Researcher: The target is a methyltransferase type 12 domain-containing protein from Alphaproteobacteria. Its site mixes aromatic rings with charged and polar groups, so a binder must cover greasy surface without leaving polar atoms stripped of water and partners.

Target: MNPKNTRREKATIDTARENPADLYDKDYYANGCTTGGYDQYGRHPTWLNFFGRIARTIKRRYAPRTAVDVGCAYGLLVESLCDLGIDAYGYDVSPYAISNARQDMVERLKVHSILEPIPLRNGQKYDLAICIEVLEHIPPEQADLALDNLCNASDMILFSSSPDDFDEPTHFNVLPIAEWQRLFALRGFSPIADSKASFVAPQAFVVSRGGKSLGWFERTKRRLIG

Starting 80-residue minibinder: MGGYAERARRLVRRLARYVRAIRRLPPGSPEARAVRREALRYVWSHFPLLMQIHGNPEARAELSDEIRAILRYIAELFAE

Structure prediction before any mutation:
Amino acid sequence: MNPKNTRREKATIDTARENPADLYDKDYYANGCTTGGYDQYGRHPTWLNFFGRIARTIKRRYAPRTAVDVGCAYGLLVESLCDLGIDAYGYDVSPYAISNARQDMVERLKVHSILEPIPLRNGQKYDLAICIEVLEHIPPEQADLALDNLCNASDMILFSSSPDDFDEPTHFNVLPIAEWQRLFALRGFSPIADSKASFVAPQAFVVSRGGKSLGWFERTKRRLIG
Amino acid sequence: MGGYAERARRLVRRLARYVRAIRRLPPGSPEARAVRREALRYVWSHFPLLMQIHGNPEARAELSDEIRAILRYIAELFAE
Repeated sequence: MNPKNTRREKATIDTARENPADLYDKDYYANGCTTGGYDQYGRHPTWLNFFGRIARTIKRRYAPRTAVDVGCAYGLLVESLCDLGIDAYGYDVSPYAISNARQDMVERLKVHSILEPIPLRNGQKYDLAICIEVLEHIPPEQADLALDNLCNASDMILFSSSPDDFDEPTHFNVLPIAEWQRLFALRGFSPIADSKASFVAPQAFVVSRGGKSLGWFERTKRRLIG
Repeated sequence: MGGYAERARRLVRRLARYVRAIRRLPPGSPEARAVRREALRYVWSHFPLLMQIHGNPEARAELSDEIRAILRYIAELFAE
């Protein structure tokens, strides 16, 4: 059997190697990868796609101009938001995680605890604060401080904290979704009209001060006046 | 090794069950969406484990097959 199609497919593959997919394949190698995230799961294409999907949905649904990811780990969500034109920043307590972020994120990611005031940009709150799977790791007696800092960072918060995951040994503060929502309500934050954020996780939701969206009047105050 | 191996193998088995379930369901069905939502919850709950393995060269070397399986299953579950 002399399959002429194999030779044609080979030539097509060699020609296609000049496109971005060839560069991406070279960065994919676990051993000897020369781009940031040198292991099989750090900045692996699977994780980039996973966080990229979340970032695209955030842009589509909320269209924030600025965002902060509190508990950003490697900063994969932050870099994905930035690639979509959102001015995003991130904070995490792990120096290891921050040090493994994409190199051009160095000015956007800092080692920082949610138990300290979240740094603002030029004194301005972020359009959206994101806090995914952080608060269940905070001792219950410190949860109020963490919530205060989060609520001071933005008038709109995308929040997720597992209500019943007991398999993870670092989960100190597992609460029902309704209880987290009550704690936000004590701070003047209520679920927005379309509050479920199932694109993140089944337990995820969006709250805002007064239950308002980043709709025309909130967004207009921040964008159209400038 | 810090006990990562059994937790990683458990994660592989659970993700495999989610993938098998999705393969048997009509694409886009309410049932398939529910399975994907539960898989999302499970992935997030194990993200700290994956970060810990990433930071430990011995764990990465020992669990390379498990890590490859996990990444393959996540890619299948959440492909756009």

Modeller: All structures and outcomes here are computed, not measured. Each round modifies the template, meaning the best design so far.

Researcher: What happens with Ser45 to Glu, on the binder's second helix?

Modeller: Computed binding goes down, so the template stays. Serine hydrogen-bonds to target Asp165. Glutamate bonds to target Ser162 instead, but brings its negative charge near the target's Asp164 and Asp165, which probably repel it.

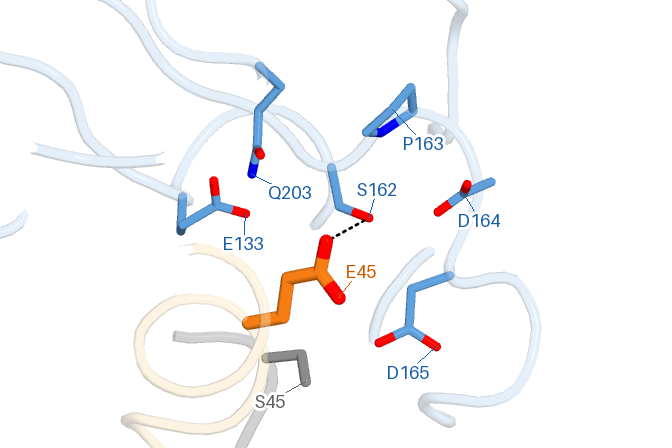
Ser45 to Glu, with the old side chain gray, the new one orange, and target residues including Ser162, Asp164 and Asp165 blue. Dashes in these pictures mark polar contacts in a single prediction; some don't hold up in repeat predictions, and the text doesn't count them.

Researcher: And Arg41 to Tyr, a turn earlier?

Modeller: Predicted affinity decreases sharply. Arginine forms a salt bridge with target Asp164 and rests against target Pro202. The variant cannot be placed reliably, but losing that charge pair is a plausible cause.

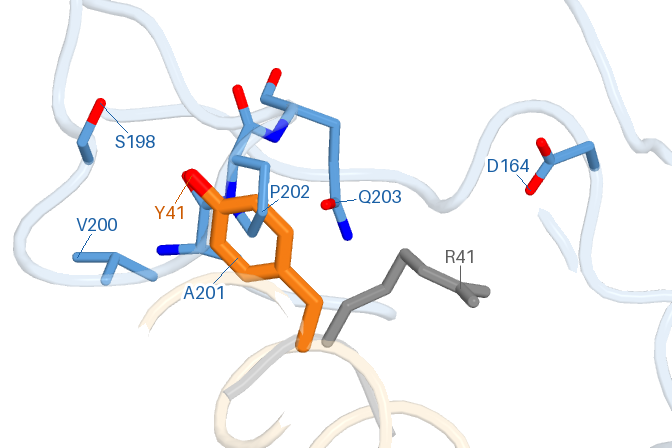
Arg41 to Tyr, overlaid on the earlier pose, near target Asp164 and Pro202.

Researcher: What about His54 to Asn, farther along that helix?

Modeller: Computed binding goes down a long way. Histidine nestles among the target's Tyr41, Tyr74 and Tyr96, hydrogen-bonding to the last. Asparagine still touches Tyr41 and bonds to Tyr74, but loses Tyr96, apparently unable to span the cluster.

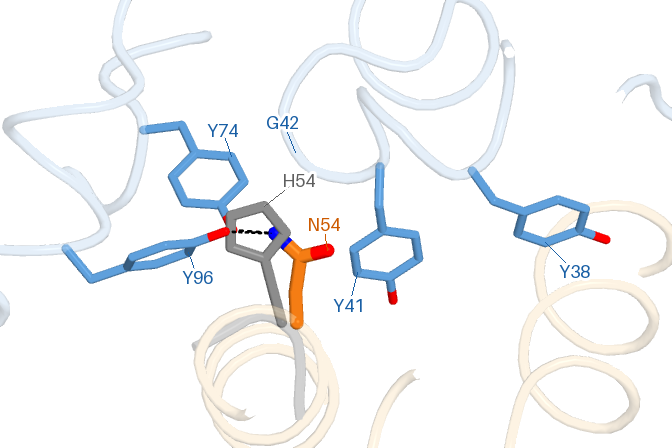
His54 to Asn by target Tyr41, Tyr74 and Tyr96, with the old binder overlaid on the new pose.

Researcher: Phe47 to Trp, in the same helix?

Modeller: Predicted affinity decreases. Either ring contacts target Trp47 and Phe51, but the binder shifts and its His54 loses target Tyr96. The extra bulk may disturb the fit elsewhere.

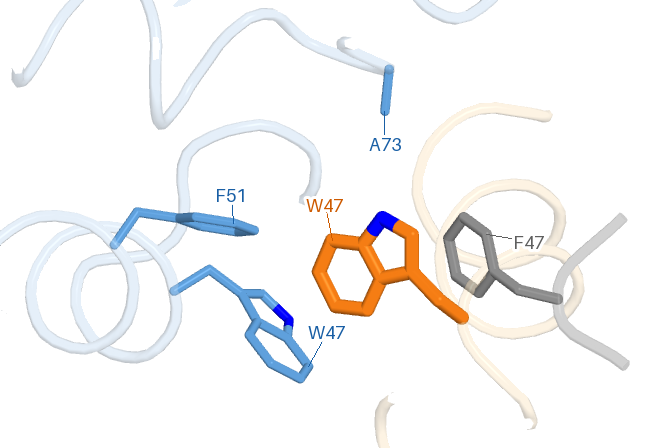
Binder Phe47 to Trp beside target Trp47, Phe51 and Ala73.

Researcher: Suppose Arg37 to Glu and Pro48 to Arg come together, both in the second helix.

Modeller: Predicted affinity increases, and both enter the template. The old residues only graze the target. Glu37 now lies against target Ser198, while Arg48 hydrogen-bonds to target His137 and the backbone of target Glu133. Removing proline may also steady the helix, though neither replacement can be credited alone.

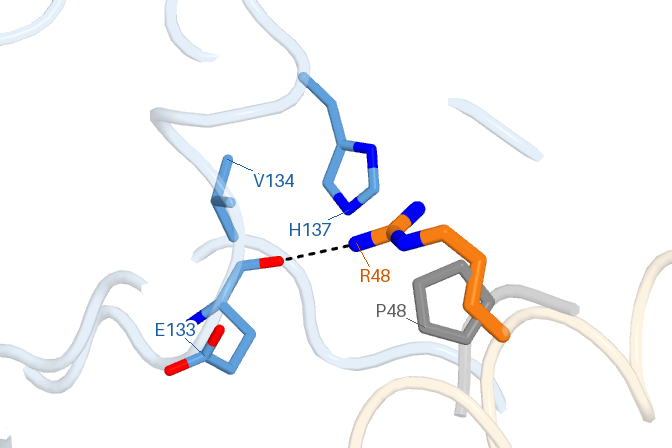
Pro48 to Arg near target Glu133 and His137, with the old binder overlaid on the new pose.

Researcher: How does Leu50 to Pro fare in that helix?

Modeller: Computed binding goes down steeply. Leucine touches target Tyr41 and Trp47, whereas proline merely brushes Tyr41. Other contacts along the helix rearrange, which suggests that proline distorts the backbone.

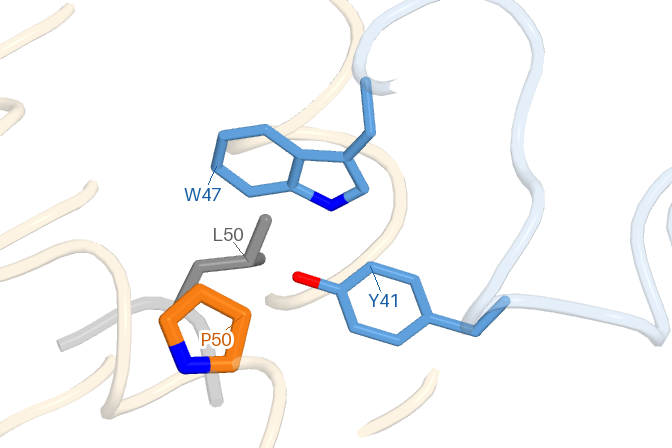
Leu50 to Pro beside target Tyr41 and Trp47.

Researcher: Back at binder position 45, what about Ser45 to Asn?

Modeller: Computed binding goes up, and Asn45 joins the template. In the preceding template, serine hardly reaches target Asp165 and His171. Asparagine hydrogen-bonds to Asp165, probably supplying reach without glutamate's unwelcome charge.

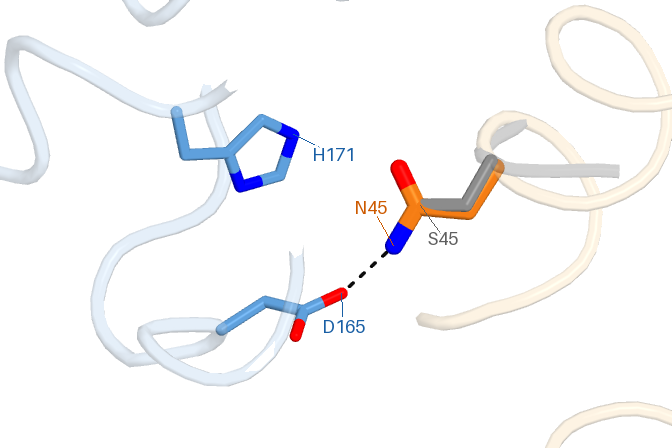
Ser45 to Asn near target Asp165 and His171, with the old binder overlaid on the new pose.

Researcher: And His54 to Asn with Phe78 to Arg, in the third helix?

Modeller: There is a large decrease in predicted affinity, and no dependable model of the complex. The template's His54 engages the target's tyrosine cluster, and its Phe78 meets target Phe50. Asn54 is already unfavorable alone, so the share of Arg78 is unknown.

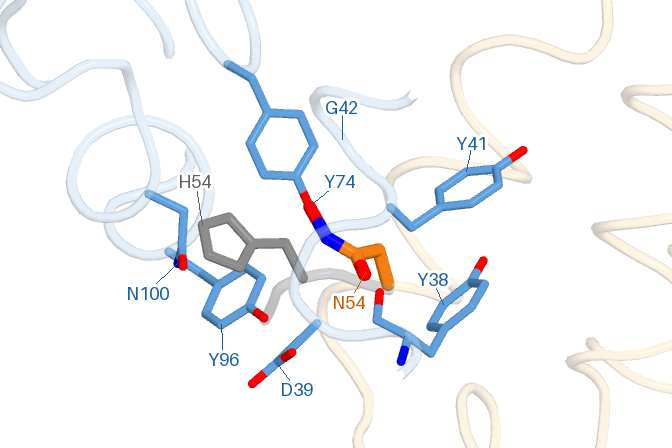
His54 to Asn among target Tyr41, Tyr74 and Tyr96.

Researcher: What of Arg20 to Glu in the first helix, with Met51 to Phe in the second?

Modeller: Computed binding goes down. Binder position 20 has no lasting target contact either way. Methionine touches target Ala73 and Tyr74, but phenylalanine keeps only Tyr74, and binder Phe47 loses target Tyr74 and Leu76. The rigid ring may fit less well, though its effect is not isolated.

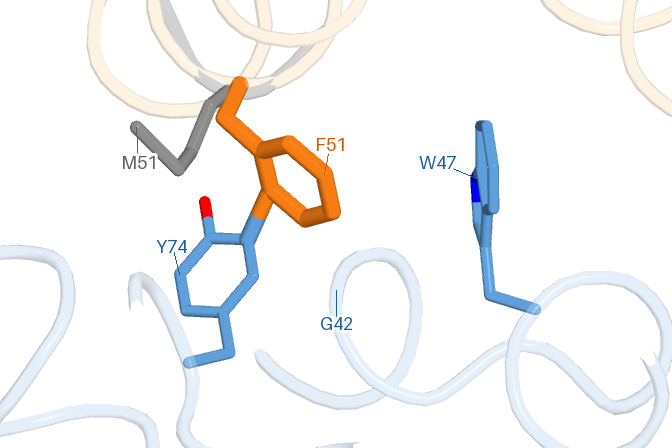
Met51 to Phe near target Trp47 and Tyr74, with the old binder overlaid on the new pose.

Researcher: Leu40 to His, in the second helix?

Modeller: Predicted affinity decreases. Leucine sits against target Phe50, Val200 and Ala201. Histidine keeps these, touches further neighbors and hydrogen-bonds to the target backbone at Ser198 and Val200, so local contacts don't explain the result. Burying a polar ring, or losing contacts elsewhere, may outweigh the gains.

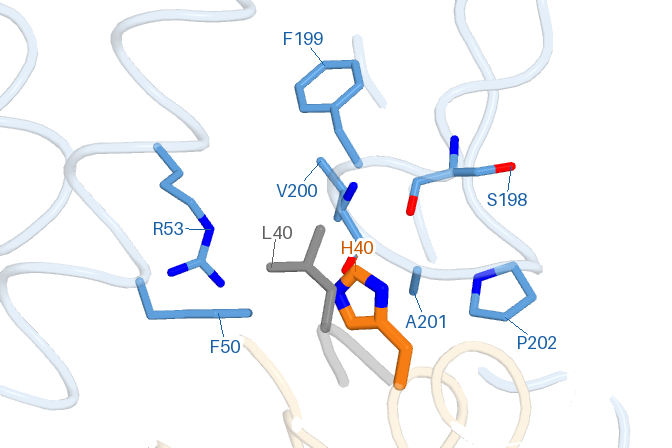
Leu40 to His beside target Phe50, Ser198 and Val200.

Researcher: What about Leu40 to Arg together with Met51 to Leu?

Modeller: Predicted affinity decreases greatly. Arg40 gives up leucine's nonpolar contacts, bonds to the backbone of target Phe199 and approaches target Arg53, where repulsion is likely. Leu51 keeps target Tyr74 but loses target Ala73, so both replacements may contribute.

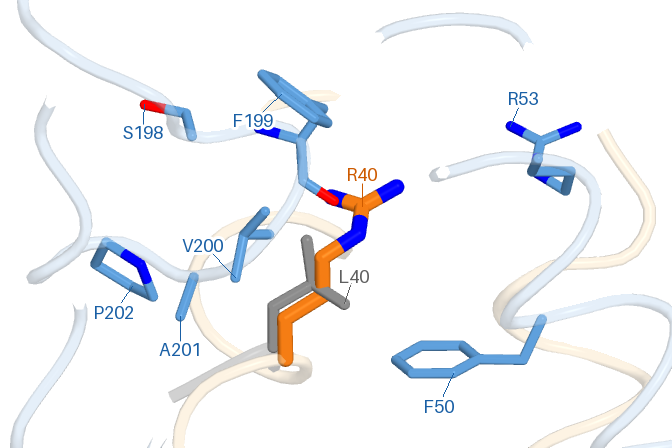
Leu40 to Arg near target Arg53 and Phe199, with the old binder overlaid on the new pose.

Researcher: And Trp44 to Arg in the second helix, with Arg72 to Asp in the third?

Modeller: Computed binding goes down heavily, leaving the binder's placement uncertain. Trp44 fills a pocket lined by target Phe50, Phe51, Ile54, Ile132, Glu133 and Val200, and hydrogen-bonds to that valine's backbone. Binder Arg72 has no regular partner. Putting a charge in the largely greasy pocket is the likelier cause, though the two are not separated.

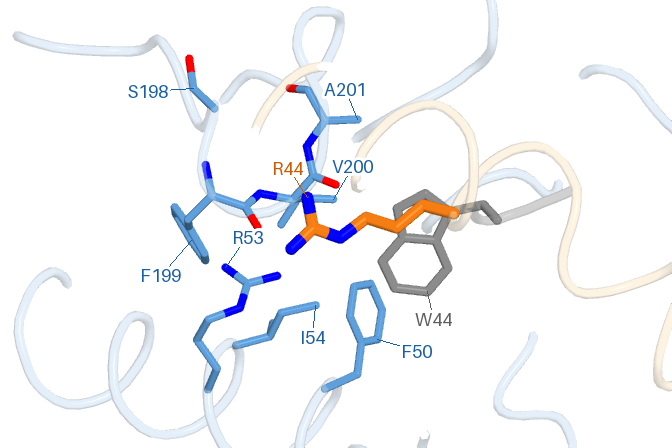
Trp44 to Arg, overlaid on the earlier pose, near target Phe50, Ile54 and Val200.

Researcher: Ala69 to Arg, in the third helix?

Modeller: Predicted affinity is essentially unchanged, and the template keeps alanine. Neither side chain engages the target consistently, which probably explains the tolerance.

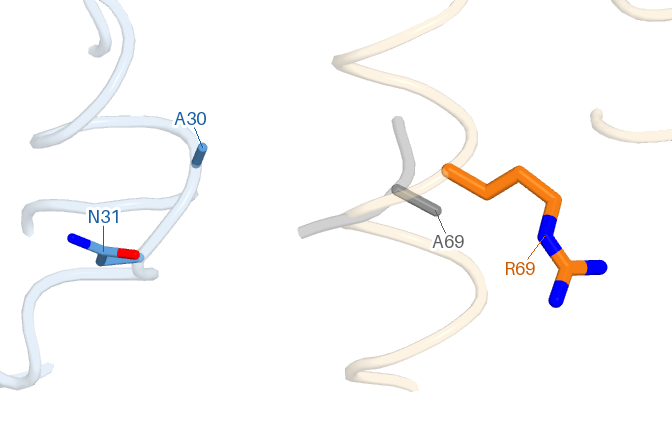
Ala69 to Arg with target Ala30 and Asn31.

Researcher: How about Phe47 to Lys, plus Ile67 to Asp in the third helix?

Modeller: Computed binding goes down drastically. The template's Phe47 contacts target Trp47, Phe51, Ala73, Tyr74 and Leu76, and its Ile67 leans on target Tyr41. No trustworthy arrangement emerges for the variant, presumably because charges are costly to bury against these surfaces.

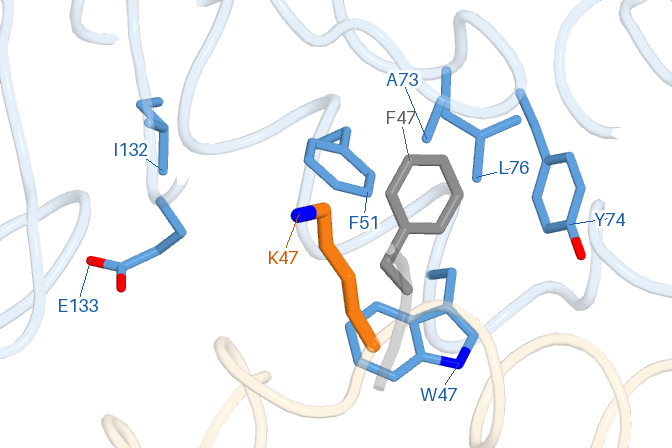
Binder Phe47 to Lys among target Trp47, Phe51, Tyr74 and Leu76.

Researcher: And Phe47 to Trp, with Leu71 to Tyr in the third helix?

Modeller: Predicted affinity decreases sharply, and the new contacts are uncertain. Binder Phe47 occupies the patch just described, while Leu71 fits against target Gln40, His44, Thr46 and Trp47. Enlarging both may overcrowd the region around target Trp47.

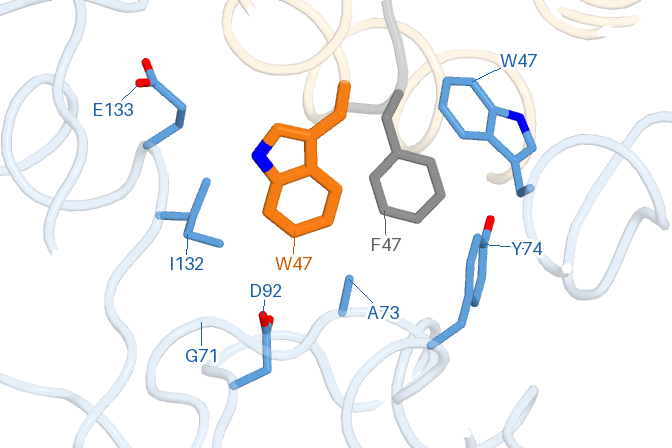
Binder Phe47 to Trp, overlaid on the earlier pose, near target Trp47, Ala73 and Tyr74.

Researcher: What do Leu40 to Thr and Leu71 to Thr do together?

Modeller: Computed binding goes down. Thr40 trades leucine's packing for a hydrogen bond to the backbone of target Val200. Thr71 bonds to target Gln40 and keeps the target's His44 and Thr46, but loses its Trp47. The polar bonds seem not to repay the lost nonpolar contact.

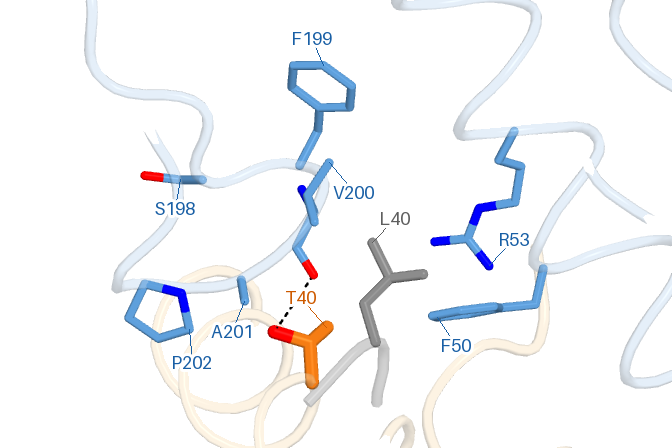
Leu40 to Thr beside target Phe50, Val200 and Ala201.

Researcher: His54 to Tyr?

Modeller: Predicted affinity decreases. Tyrosine stays against target Tyr41 and Tyr74 and bonds to target Trp47, but forfeits histidine's hydrogen bonds to target Tyr74 and Tyr96. As with asparagine, Tyr96 is lost, suggesting that histidine's particular geometry matters.

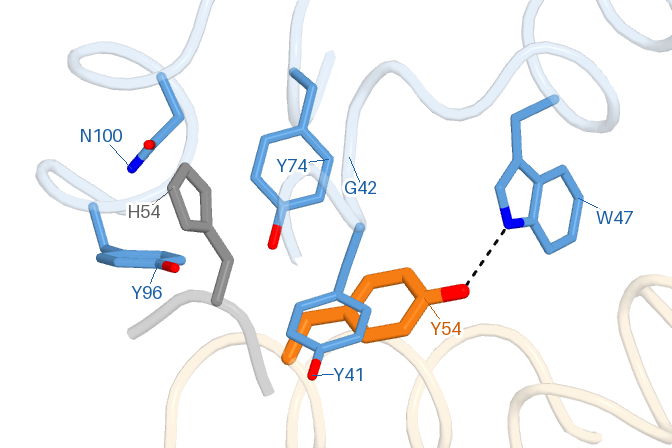
His54 to Tyr among target Tyr41, Trp47, Tyr74 and Tyr96.

Researcher: And His46 to Ala, in the second helix?

Modeller: Computed binding goes up, and Ala46 enters the template. Histidine has no persistent target contact, and alanine only skims target Trp47, so direct contacts explain little. The smaller residue may let the binder resettle: its Leu71 and Phe78 gain backbone hydrogen bonds with target Thr46 and Asn49, respectively, although some other contacts disappear.

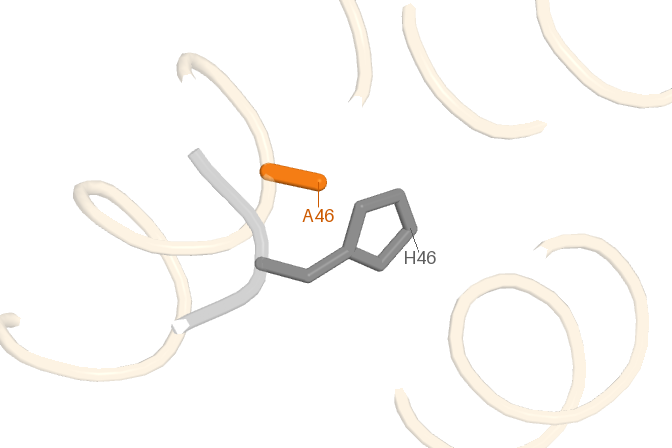
His46 to Ala, with no target residue close enough to draw.

Researcher: Which design ranks highest overall?

Modeller: The one carrying Arg37 to Glu, Ser45 to Asn, His46 to Ala and Pro48 to Arg. Its predicted affinity is far above the start's, and its interface is modelled with confidence.

Its sequence is: MGGYAERARRLVRRLARYVRAIRRLPPGSPEARAVREEALRYVWNAFRLLMQIHGNPEARAELSDEIRAILRYIAELFAE

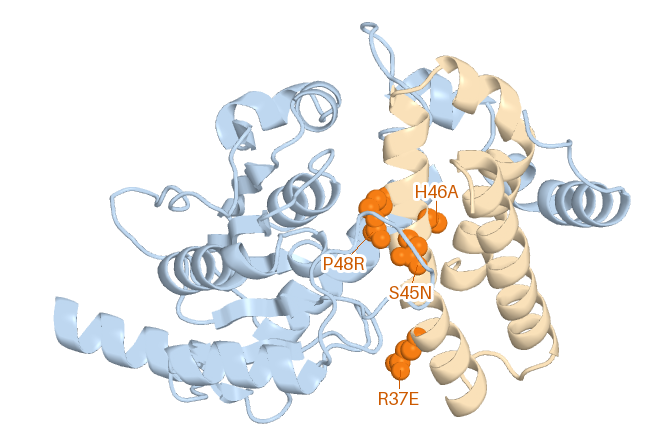
The final complex, with the target pale blue, the binder pale orange and side chains that differ from the start as orange spheres.

Researcher: So what does this target want from a binder?

Modeller: The predictions favor a closely fitted nonpolar face on the binder's second helix: Leu40 against target Phe50, Trp44 in the greasy pocket, and Phe47, rather than a larger ring, against target Trp47 and Phe51. Binder Met51, Ile67, Leu71 and Phe78 extend that surface, though their evidence comes from paired replacements.

Around it, they favor His54 in the target's tyrosine cluster, positive Arg41 and neutral Asn45 toward its acidic loop, a small Ala46, and Glu37 together with Arg48. Arg41 and Asn45 are not among the final model's steady contacts, so their exact roles are less certain.

They disfavor charged or polar side chains on the nonpolar face, proline within the second helix, negative charge beside target Asp164 and Asp165, and probably positive charge beside target Arg53. Extra hydrogen bonds do not by themselves raise predicted affinity when they replace a well-fitted nonpolar side chain.